Mutating a minibinder against an XRE-family transcriptional regulator

The surface covered by this binder is a patch of helices and adjoining loops, where nonpolar side chains lie among charged ones. It belongs to a Nitrobacteraceae transcriptional regulator with an XRE-family helix-turn-helix domain. All structures and binding effects described here are computed rather than measured, and they may be mistaken.

Target sequence: MIQRADVIFLEELGQRVMAARDIRGMSRKTLAQTSGISERYIALLESGRGNISIVLLRRVSNAMAISMIDLIPSGKPHCRWTDAARSISPQAGKH

Starting binder: SKEKKAARKLIRAIRRAIRQLKKEAKGKSKEDRKHIRELIRLFREMIRAARKDKKKAKRLFDKAVHVFFKVPLGKAAYLNMKAINRALQKLLNA

Predicted complex (target, then binder):
């Protein structure tokens, strides 16, 4: 059963993955090729809709040359820089 | 040369990032300021490496990305990281 806290956790994880990839200048296709994970699965992860296994997350982090631990949300406030990367309104984020 | 021009652009992007990080450090916790100081140190090492050892500059940037995700930073810091990566790639490809 997915709880509210789990949804927030996965959303933040996805945003961190997207930001790290974007800082690296990697397309989702490049990340998929480098990590061995499908492009569709990476898109689900980045959108916060994918509950990725720890092993697959390690592959993603290695492909981006970033520690898996730094991608995992730690309860610190959400970094606001990812708001600029979203295509939907922050006001509509509940919807 | 293209390499010297790319290195100068990289250094300029890094200096801009350092100035913004100093502004963001104000009002941060002691732990967050520690990470910001580490990021600035890595950036200064990148400046020194930019003209002499572009592979070292790349390794230092990889470490800087690691530190970046340890501290809650604003939009300007994120955009500066993207700009530094862009300039670094031009240097590496020069």
């Amino acid at each position: 059963m997915i709880q509210r806290a789990d949804v927030i956790f996965l959303e933040e994880l996805g945003q961190r993955v997207m930001a790290a990839r974007d800082i690296r200048g990697m397309s989702r296709k490049t990340l998929a090729q480098t990590s061995g994970i499908s492009e569709r699965y990476i898109a689900l992860l980045e959108s916060g809709r994918g509950n990725i296994s720890i092993v697959l997350l390690r592959r993603v982090s290695n492909a981006m040359a970033i520690s898996m631990i730094d991608l995992i949300p730690s309860g610190k406030p959400h970094c606001r820089w990812t708001d600029a990367a979203r295509s939907i309104s922050p006001q509509a984020g509940k919807h | 040369s293209k390499e010297k021009k790319a290195a100068r652009k990289l250094i300029r992007a890094i200096r801009r990032a350092i100035r913004q990080l100093k502004k963001e450090a104000k009002g941060k916790s002691k732990e967050d300021r520690k990470h910001i100081r580490e990021l600035i140190r890595l950036f200064r090492e990148m400046i020194r490496a930019a003209r002499k050892d572009k592979k070292k500059a790349k390794r230092l940037f990889d470490k800087a990305v690691h530190v970046f995700f340890k501290v809650p930073l604003g939009k300007a810091a994120y955009l500066n990281m993207k700009a530094i990566n862009r300039a670094l790639q031009k240097l590496l490809n020069a």

The 94-residue binder meets the target mainly through its third and fourth helices. Each mutant is made from the best design so far, called the parent, and compared with it.

1. Scoring F69M suggests roughly unchanged binding. In the binder's third helix, Phe69 packs against target Ala19, Ala20, Ile23, Ile66 and Trp81, whereas methionine rests against target Arg16. The contacts do not explain why leaving this nonpolar patch costs so little. The parent keeps Phe69.

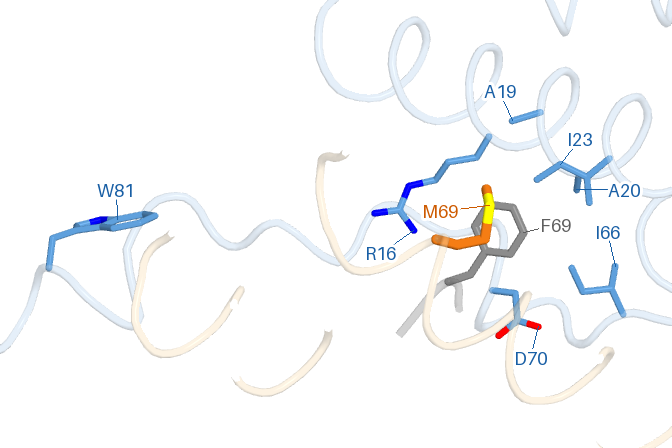
F69M beside target Arg16, Ala19, Ala20, Ile23, Ile66 and Trp81, with the old side chain gray, the new one orange and target residues blue. In every panel, a dashed line is a polar contact in that particular model; the text goes by what most predictions agree on, which may be fewer bonds.

2. The interaction made by the F69Y mutant is predicted to be far weaker than the parent's. Tyrosine adds only a hydroxyl to the ring, yet the complex can no longer be modelled reliably. The nonpolar patch may offer that hydroxyl neither room nor a hydrogen-bonding partner.

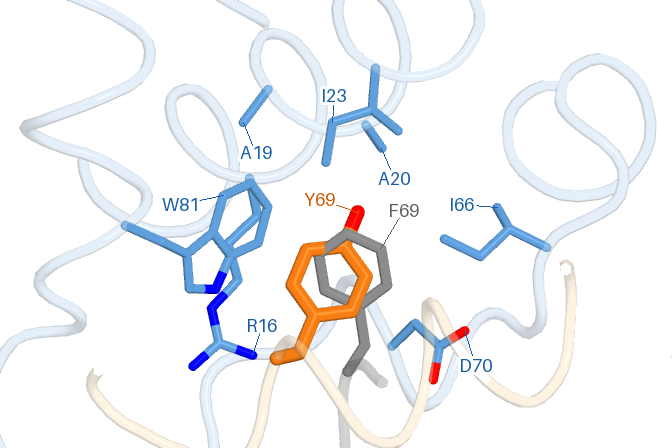
F69Y among target Ala19, Ala20, Ile23, Ile66 and Trp81.

3. D32E likely leaves complex formation about as it was. Asp32, in the binder's second helix, only grazes target Lys76, and the longer glutamate finds no lasting partner. Binder Tyr78 picks up a contact with target Ala84, without evident benefit. The mutation is not kept.

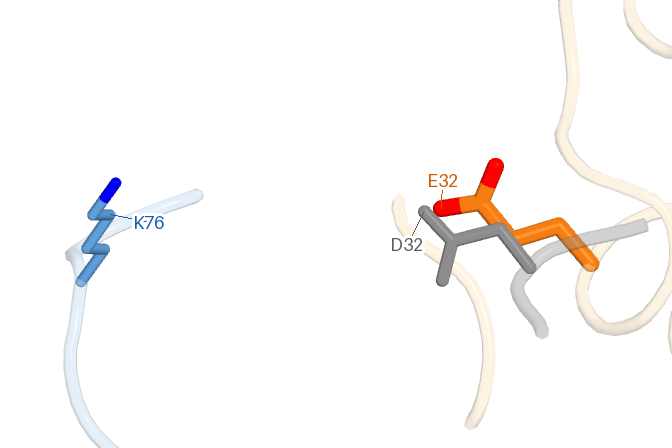
D32E shown with target Lys76.

4. When N85D is applied, binding is expected to weaken. Asn85, in the binder's fourth helix, packs against target Ile23 and Arg24 and hydrogen-bonds to their backbone. The mutant has no dependable placement on the target. Aspartate is similar in size but lacks the amide NH2, so the loss of a hydrogen-bond donor is a plausible cause.

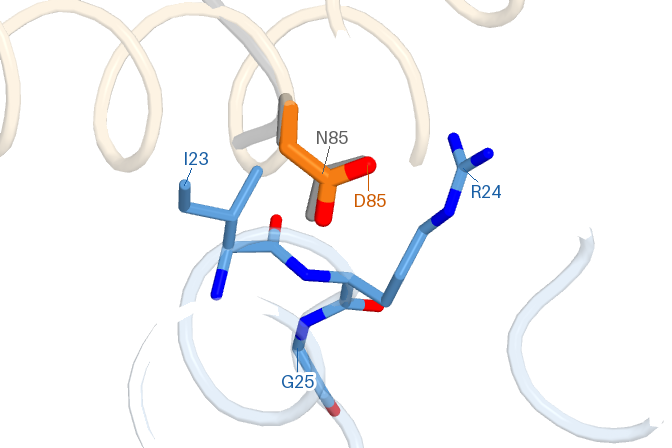
N85D beside target Ile23, Arg24 and Gly25.

5. For D62R/H66R, the prediction is little change in binding. Both sites lie in the binder's third helix. Asp62 forms a salt bridge with target Arg24, which Arg62 replaces with a close approach of like charges. Binder His66 hydrogen-bonds to target Asp70, while Arg66 packs against it. Binder Lys58 also ceases to sit near target Arg24, perhaps easing repulsion. The effects may be small or may cancel, and the parent stays.

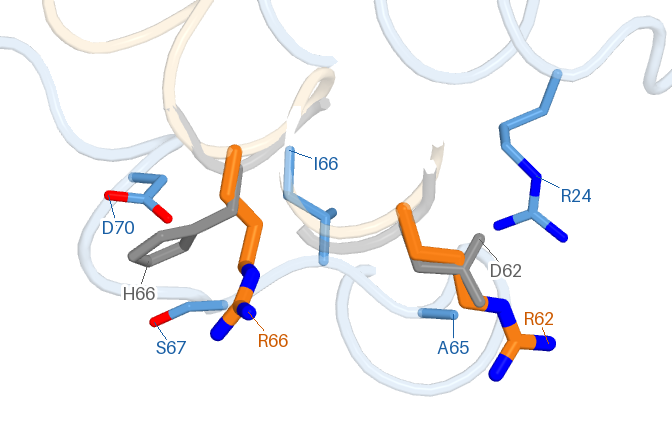
D62R/H66R with target Arg24, Ile66, Ser67 and Asp70.

6. V65A is predicted to impair binding. Val65, in the binder's third helix, packs against target Arg24, and with alanine the binder's position becomes uncertain. Arginine has a hydrocarbon stem beneath its charged tip, and a lone methyl group may be too small to pack against it.

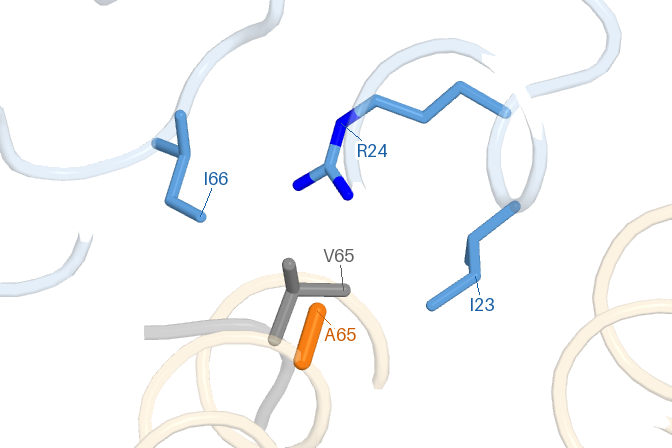
V65A near target Ile23, Arg24 and Ile66.

7. Evaluating D62W suggests poorer binding. The binder loses the carboxylate that pairs with target Arg24, and no trustworthy complex emerges. Because arginine was tolerated here alongside H66R, the missing salt bridge may not be the whole reason. The bulky, rigid indole may also be hard to accommodate.

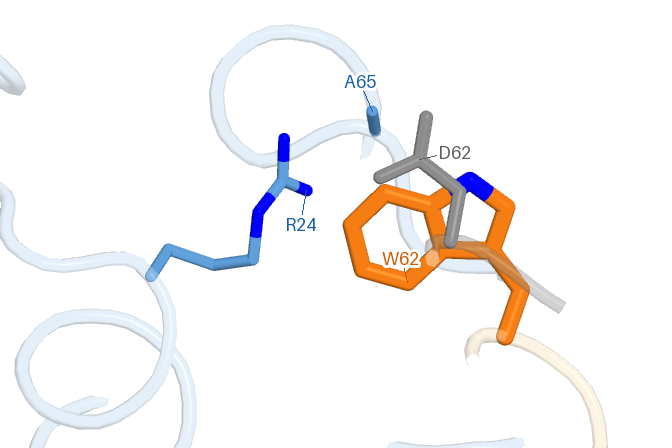
D62W with target Arg24 and Ala65.

8. The modelled interaction of the H66S mutant gains strength over the parent's. Serine hydrogen-bonds to target Asp70 just as histidine does, so the contacts alone do not explain the gain. A compact hydroxyl may supply that bond with less crowding. This mutant becomes the parent.

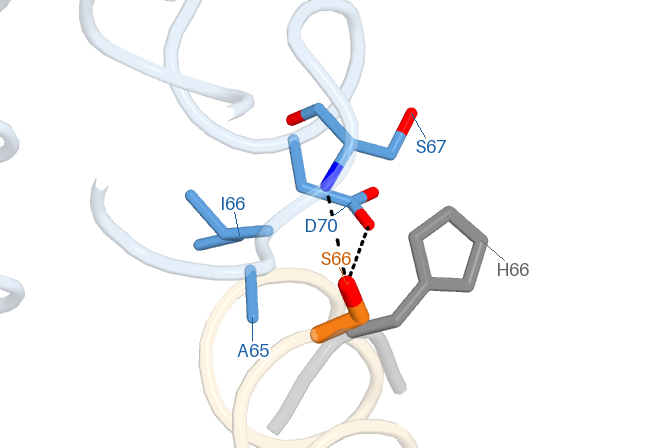
H66S beside target Ala65, Ile66, Ser67 and Asp70.

9. S29D/Y78K likely favors complex formation. Tyr78, in the binder's fourth helix, packs against target Ala19, Asp22, Ile23 and Trp81 and hydrogen-bonds to Asp22. Lysine keeps most of that packing, forms a salt bridge with Asp22 and hydrogen-bonds to the Trp81 backbone. In a binder loop, Asp29 brushes target Lys76, where serine had no stable contact. Binder Val65 now also reaches target Ile66, while binder Lys28 approaches the like-charged target Arg80. Neither mutation can be credited alone, and both are carried forward.

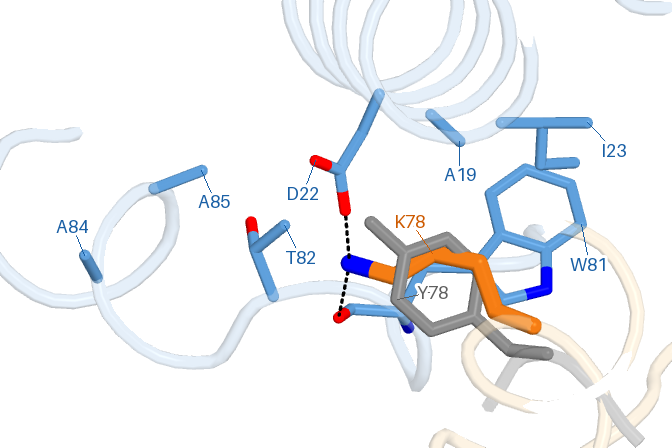
Y78K with target Ala19, Asp22, Ile23 and Trp81.

10. With F61E/K78Y, the hold on the target is expected to weaken. In the binder's third helix, Phe61 only skims target Ile23 and Arg24, while Glu61 forms a salt bridge with Arg24. Restoring binder Tyr78 trades the salt bridge to target Asp22 for a hydrogen bond and gives up the bond to the Trp81 backbone. Binder Asn85 also loses its bond to the target's Arg24 backbone, and binder Val65 shifts from target Ile66 to Arg24. The result fits a preference for lysine at 78, though Glu61 could be responsible. The parent stays.

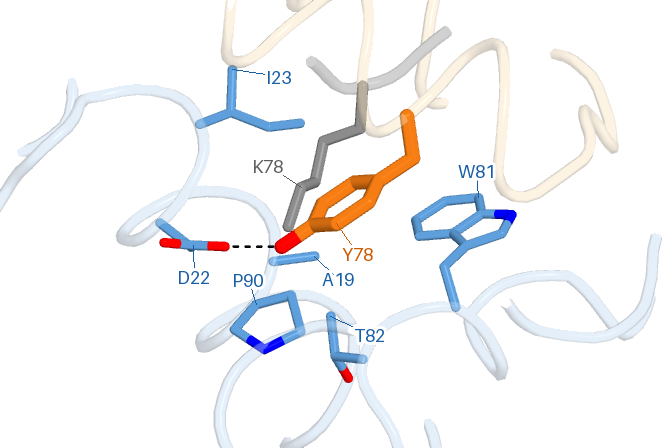
K78Y with target Ala19, Asp22, Ile23 and Trp81.

11. For N85E, predicted binding is down. Glutamate packs against target Arg24 and forms a salt bridge with it, but loses asparagine's hydrogen bonds to the target backbone and its packing on Ile23. As with aspartate, a carboxylate cannot donate to backbone carbonyls, and the new charge pair apparently does not compensate.

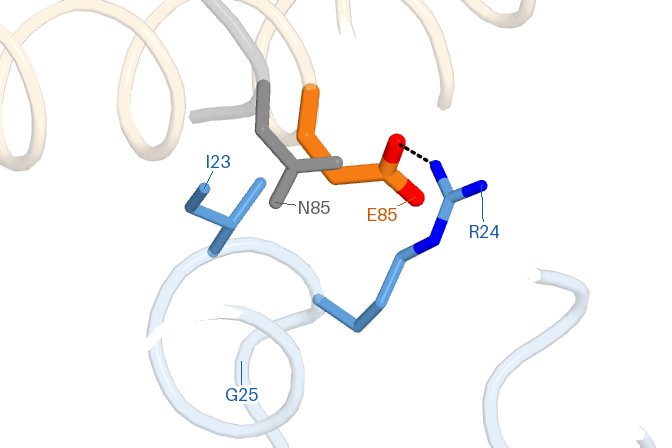
N85E beside target Ile23, Arg24 and Gly25.

12. D29S/N85M is predicted to impair binding severely. Binder Ser29 gives up the slight contact with target Lys76. Binder Met85 makes only glancing contact with target Ile23 and Arg24, without the backbone hydrogen bonds, and binder Val65 leaves target Ile66. The two mutations cannot be separated, but the result agrees with the other replacements of Asn85, which also remove its amide.

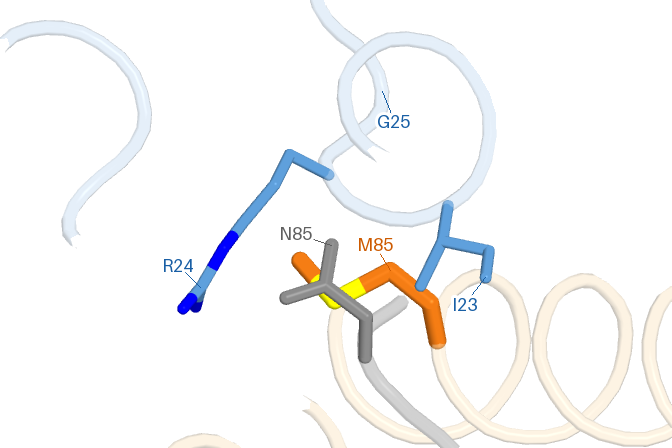
N85M beside target Ile23, Arg24 and Gly25.

13. Scoring K70R suggests better binding. Lys70, in the binder's third helix, has a salt bridge with target Asp70 in the parent. Arginine keeps the bridge and also packs against that residue, perhaps helped by its broad guanidinium group. Binder Ser66 now packs on target Asp70 and moves its hydrogen bond to the backbone of target Ser67. Binder Phe69 loses a contact with target Asp70 but gains a hydrogen bond from its own backbone to target Arg16. This mutant becomes the parent.

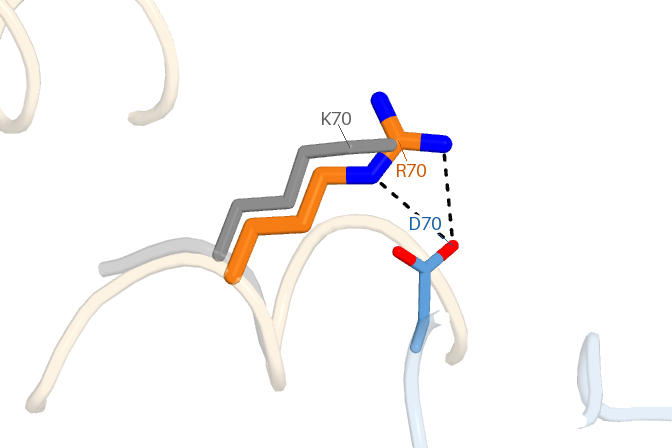
K70R with target Asp70.

14. The S66P mutant is predicted to lose much of the parent's binding strength. Proline cannot make serine's hydrogen bond to the target's Ser67 backbone and has only faint contact with target Ile66 and Asp70. Binder Val65, Phe69 and Arg70 lose packing against target Ile66, Trp81 and Asp70, respectively. Such widespread loss suggests that proline, which lacks a backbone NH, distorts the third helix.

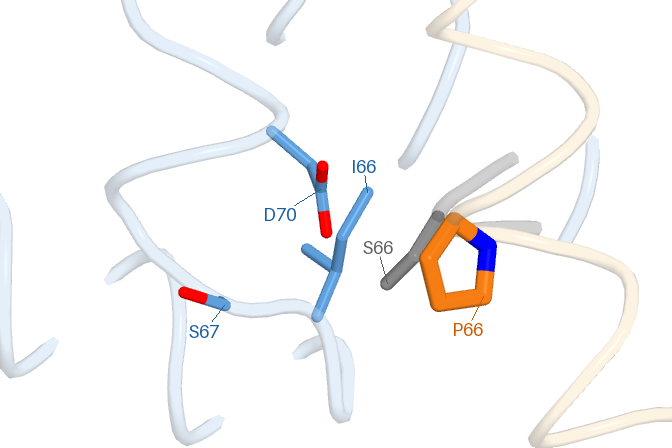
S66P near target Ile66, Ser67 and Asp70.

15. D29E/S66V likely disfavors complex formation strongly. In this parent, binder Asp29 forms a salt bridge with target Lys76, while binder Ser66 bonds to the target's Ser67 backbone. The mutant yields no reliable arrangement of the two proteins. Valine removes the hydroxyl and adds a branch poorly suited to helices, which could explain the loss, although the longer Glu29 may contribute.

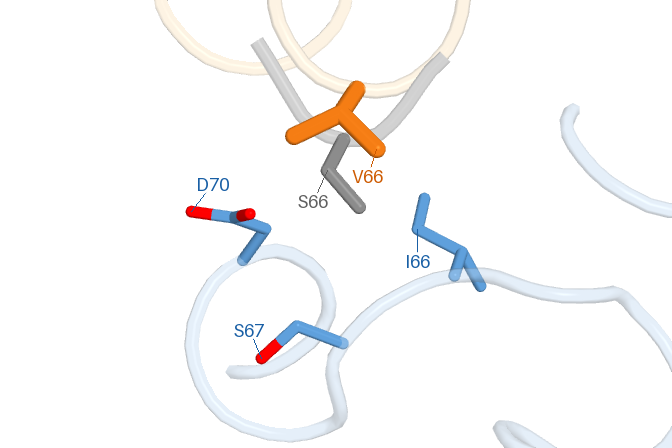
S66V near target Ile66, Ser67 and Asp70.

16. When F69Y is applied to the current parent, binding is again expected to weaken greatly. Binder Phe69 now packs against target Arg16 as well as the nonpolar patch, and tyrosine once more leaves the binding mode unresolved. The same result in two backgrounds supports the inference that the site cannot accommodate the hydroxyl.

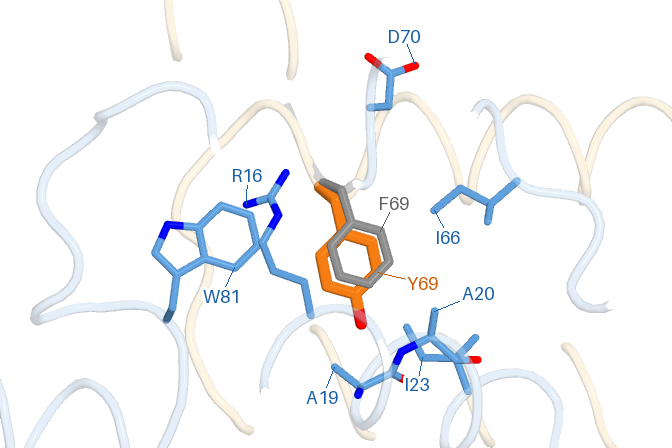
F69Y, laid onto the earlier design's pose, with target Arg16, Ala19, Ala20, Ile23, Ile66 and Trp81.

17. For E31N, predicted binding is essentially flat. Glu31, in the binder's second helix, lies just within reach of target Lys76, and asparagine makes no persistent contact. So marginal an interaction probably contributes little. The parent is retained.

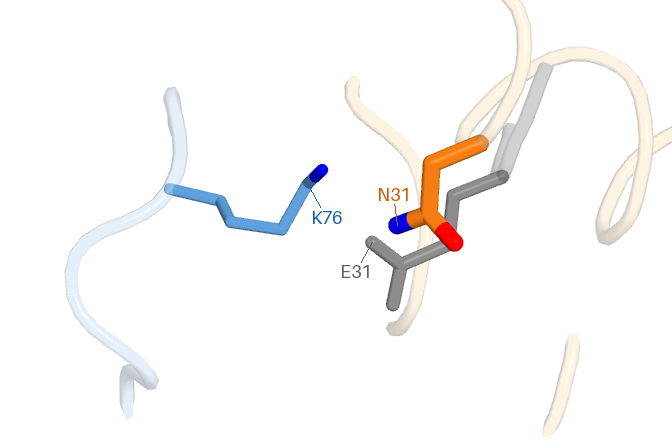
E31N shown with target Lys76.

18. E31Q/D32Q is predicted to have little effect on binding. Neither glutamine engages the target steadily, so the binder loses both the light touch of Glu31 and the salt bridge that Asp32 makes with target Lys76 in this parent. Charge pairs at an interface's edge often add little, because water competes for both partners. The mutations are not kept.

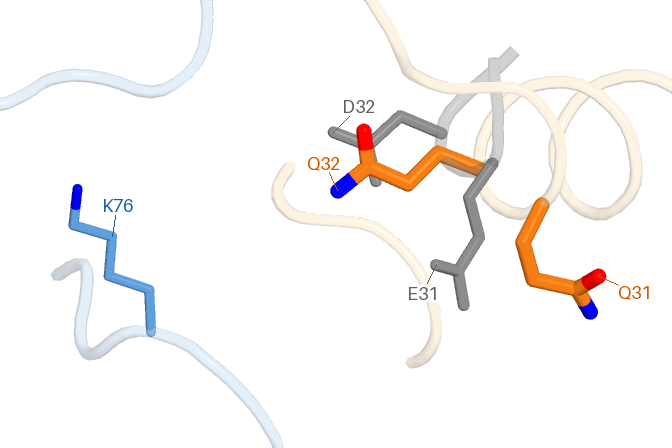
E31Q/D32Q shown with target Lys76.

19. Evaluating F69L suggests far poorer binding. Leucine keeps the backbone hydrogen bond to target Arg16 and packs on Arg16, Ala20 and Ile66, but no longer reaches Ala19, Ile23 or Trp81. Binder Val65 and Arg70 also lose packing, while binder Ser66 bonds to target Asp70 instead of Ser67 and binder Lys82 gains contact with target Ile23. Lost coverage cannot be the whole explanation, since methionine covered less and was tolerated in the starting design. Leucine's branched shape or the changed parent may matter.

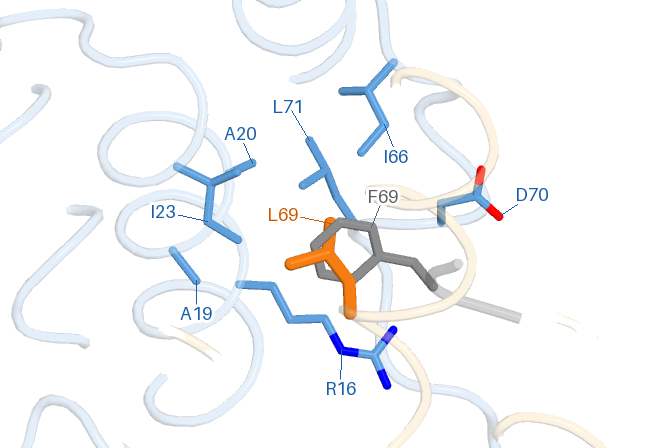
F69L among target Arg16, Ala19, Ala20, Ile23 and Ile66.

The best design overall is mutant 13, which carries S29D/H66S/K70R/Y78K and is predicted to bind far better than the starting binder, with a confidently modelled interface.

Final binder: SKEKKAARKLIRAIRRAIRQLKKEAKGKDKEDRKHIRELIRLFREMIRAARKDKKKAKRLFDKAVSVFFRVPLGKAAKLNMKAINRALQKLLNA

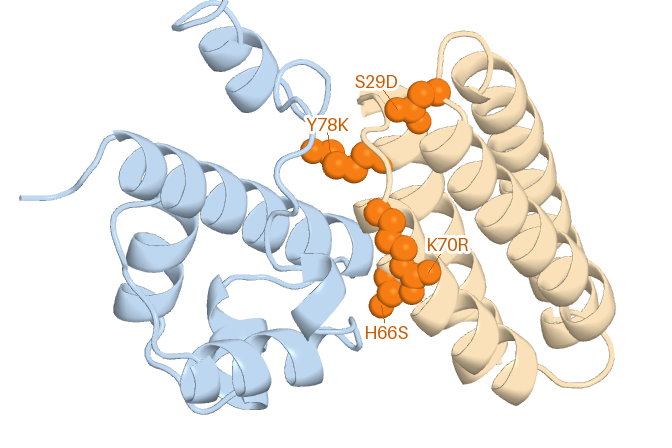
The final complex, with the target pale blue, the binder pale orange and side chains that differ from the start as orange spheres.

The predictions favor a binder that covers the target's nonpolar patch of Ala19, Ala20, Ile23, Ile66 and Trp81 with phenylalanine at position 69. Methionine is tolerated there in the starting design, but tyrosine and leucine are best avoided. Binder position 65 favors valine over the smaller alanine for packing against target Arg24. Binder Phe68 and Met81 also pack on target Ile23, though neither is tested.

Around this core, the predictions favor particular polar groups. Binder position 85 prefers asparagine, whose amide bonds to the backbone of target Ile23 and Arg24, over an acid and probably over methionine. Near target Ser67 and Asp70, the favored choices are a small serine at binder position 66 and arginine at 70. Proline should be avoided at 66, and probably valine too. Lysine at binder position 78, near target Asp22, is favored together with Asp29, although their separate contributions are unknown and Lys82 supplies the salt bridge to Asp22 in the final model.

Salt bridges alone are a poor guide to predicted binding. The acids at binder positions 31 and 32 appear dispensable, and Asp62 can be replaced by arginine alongside H66R, though tryptophan there is disfavored. Above all, the predictions favor keeping the close packing and backbone hydrogen bonds of the binder's third and fourth helices.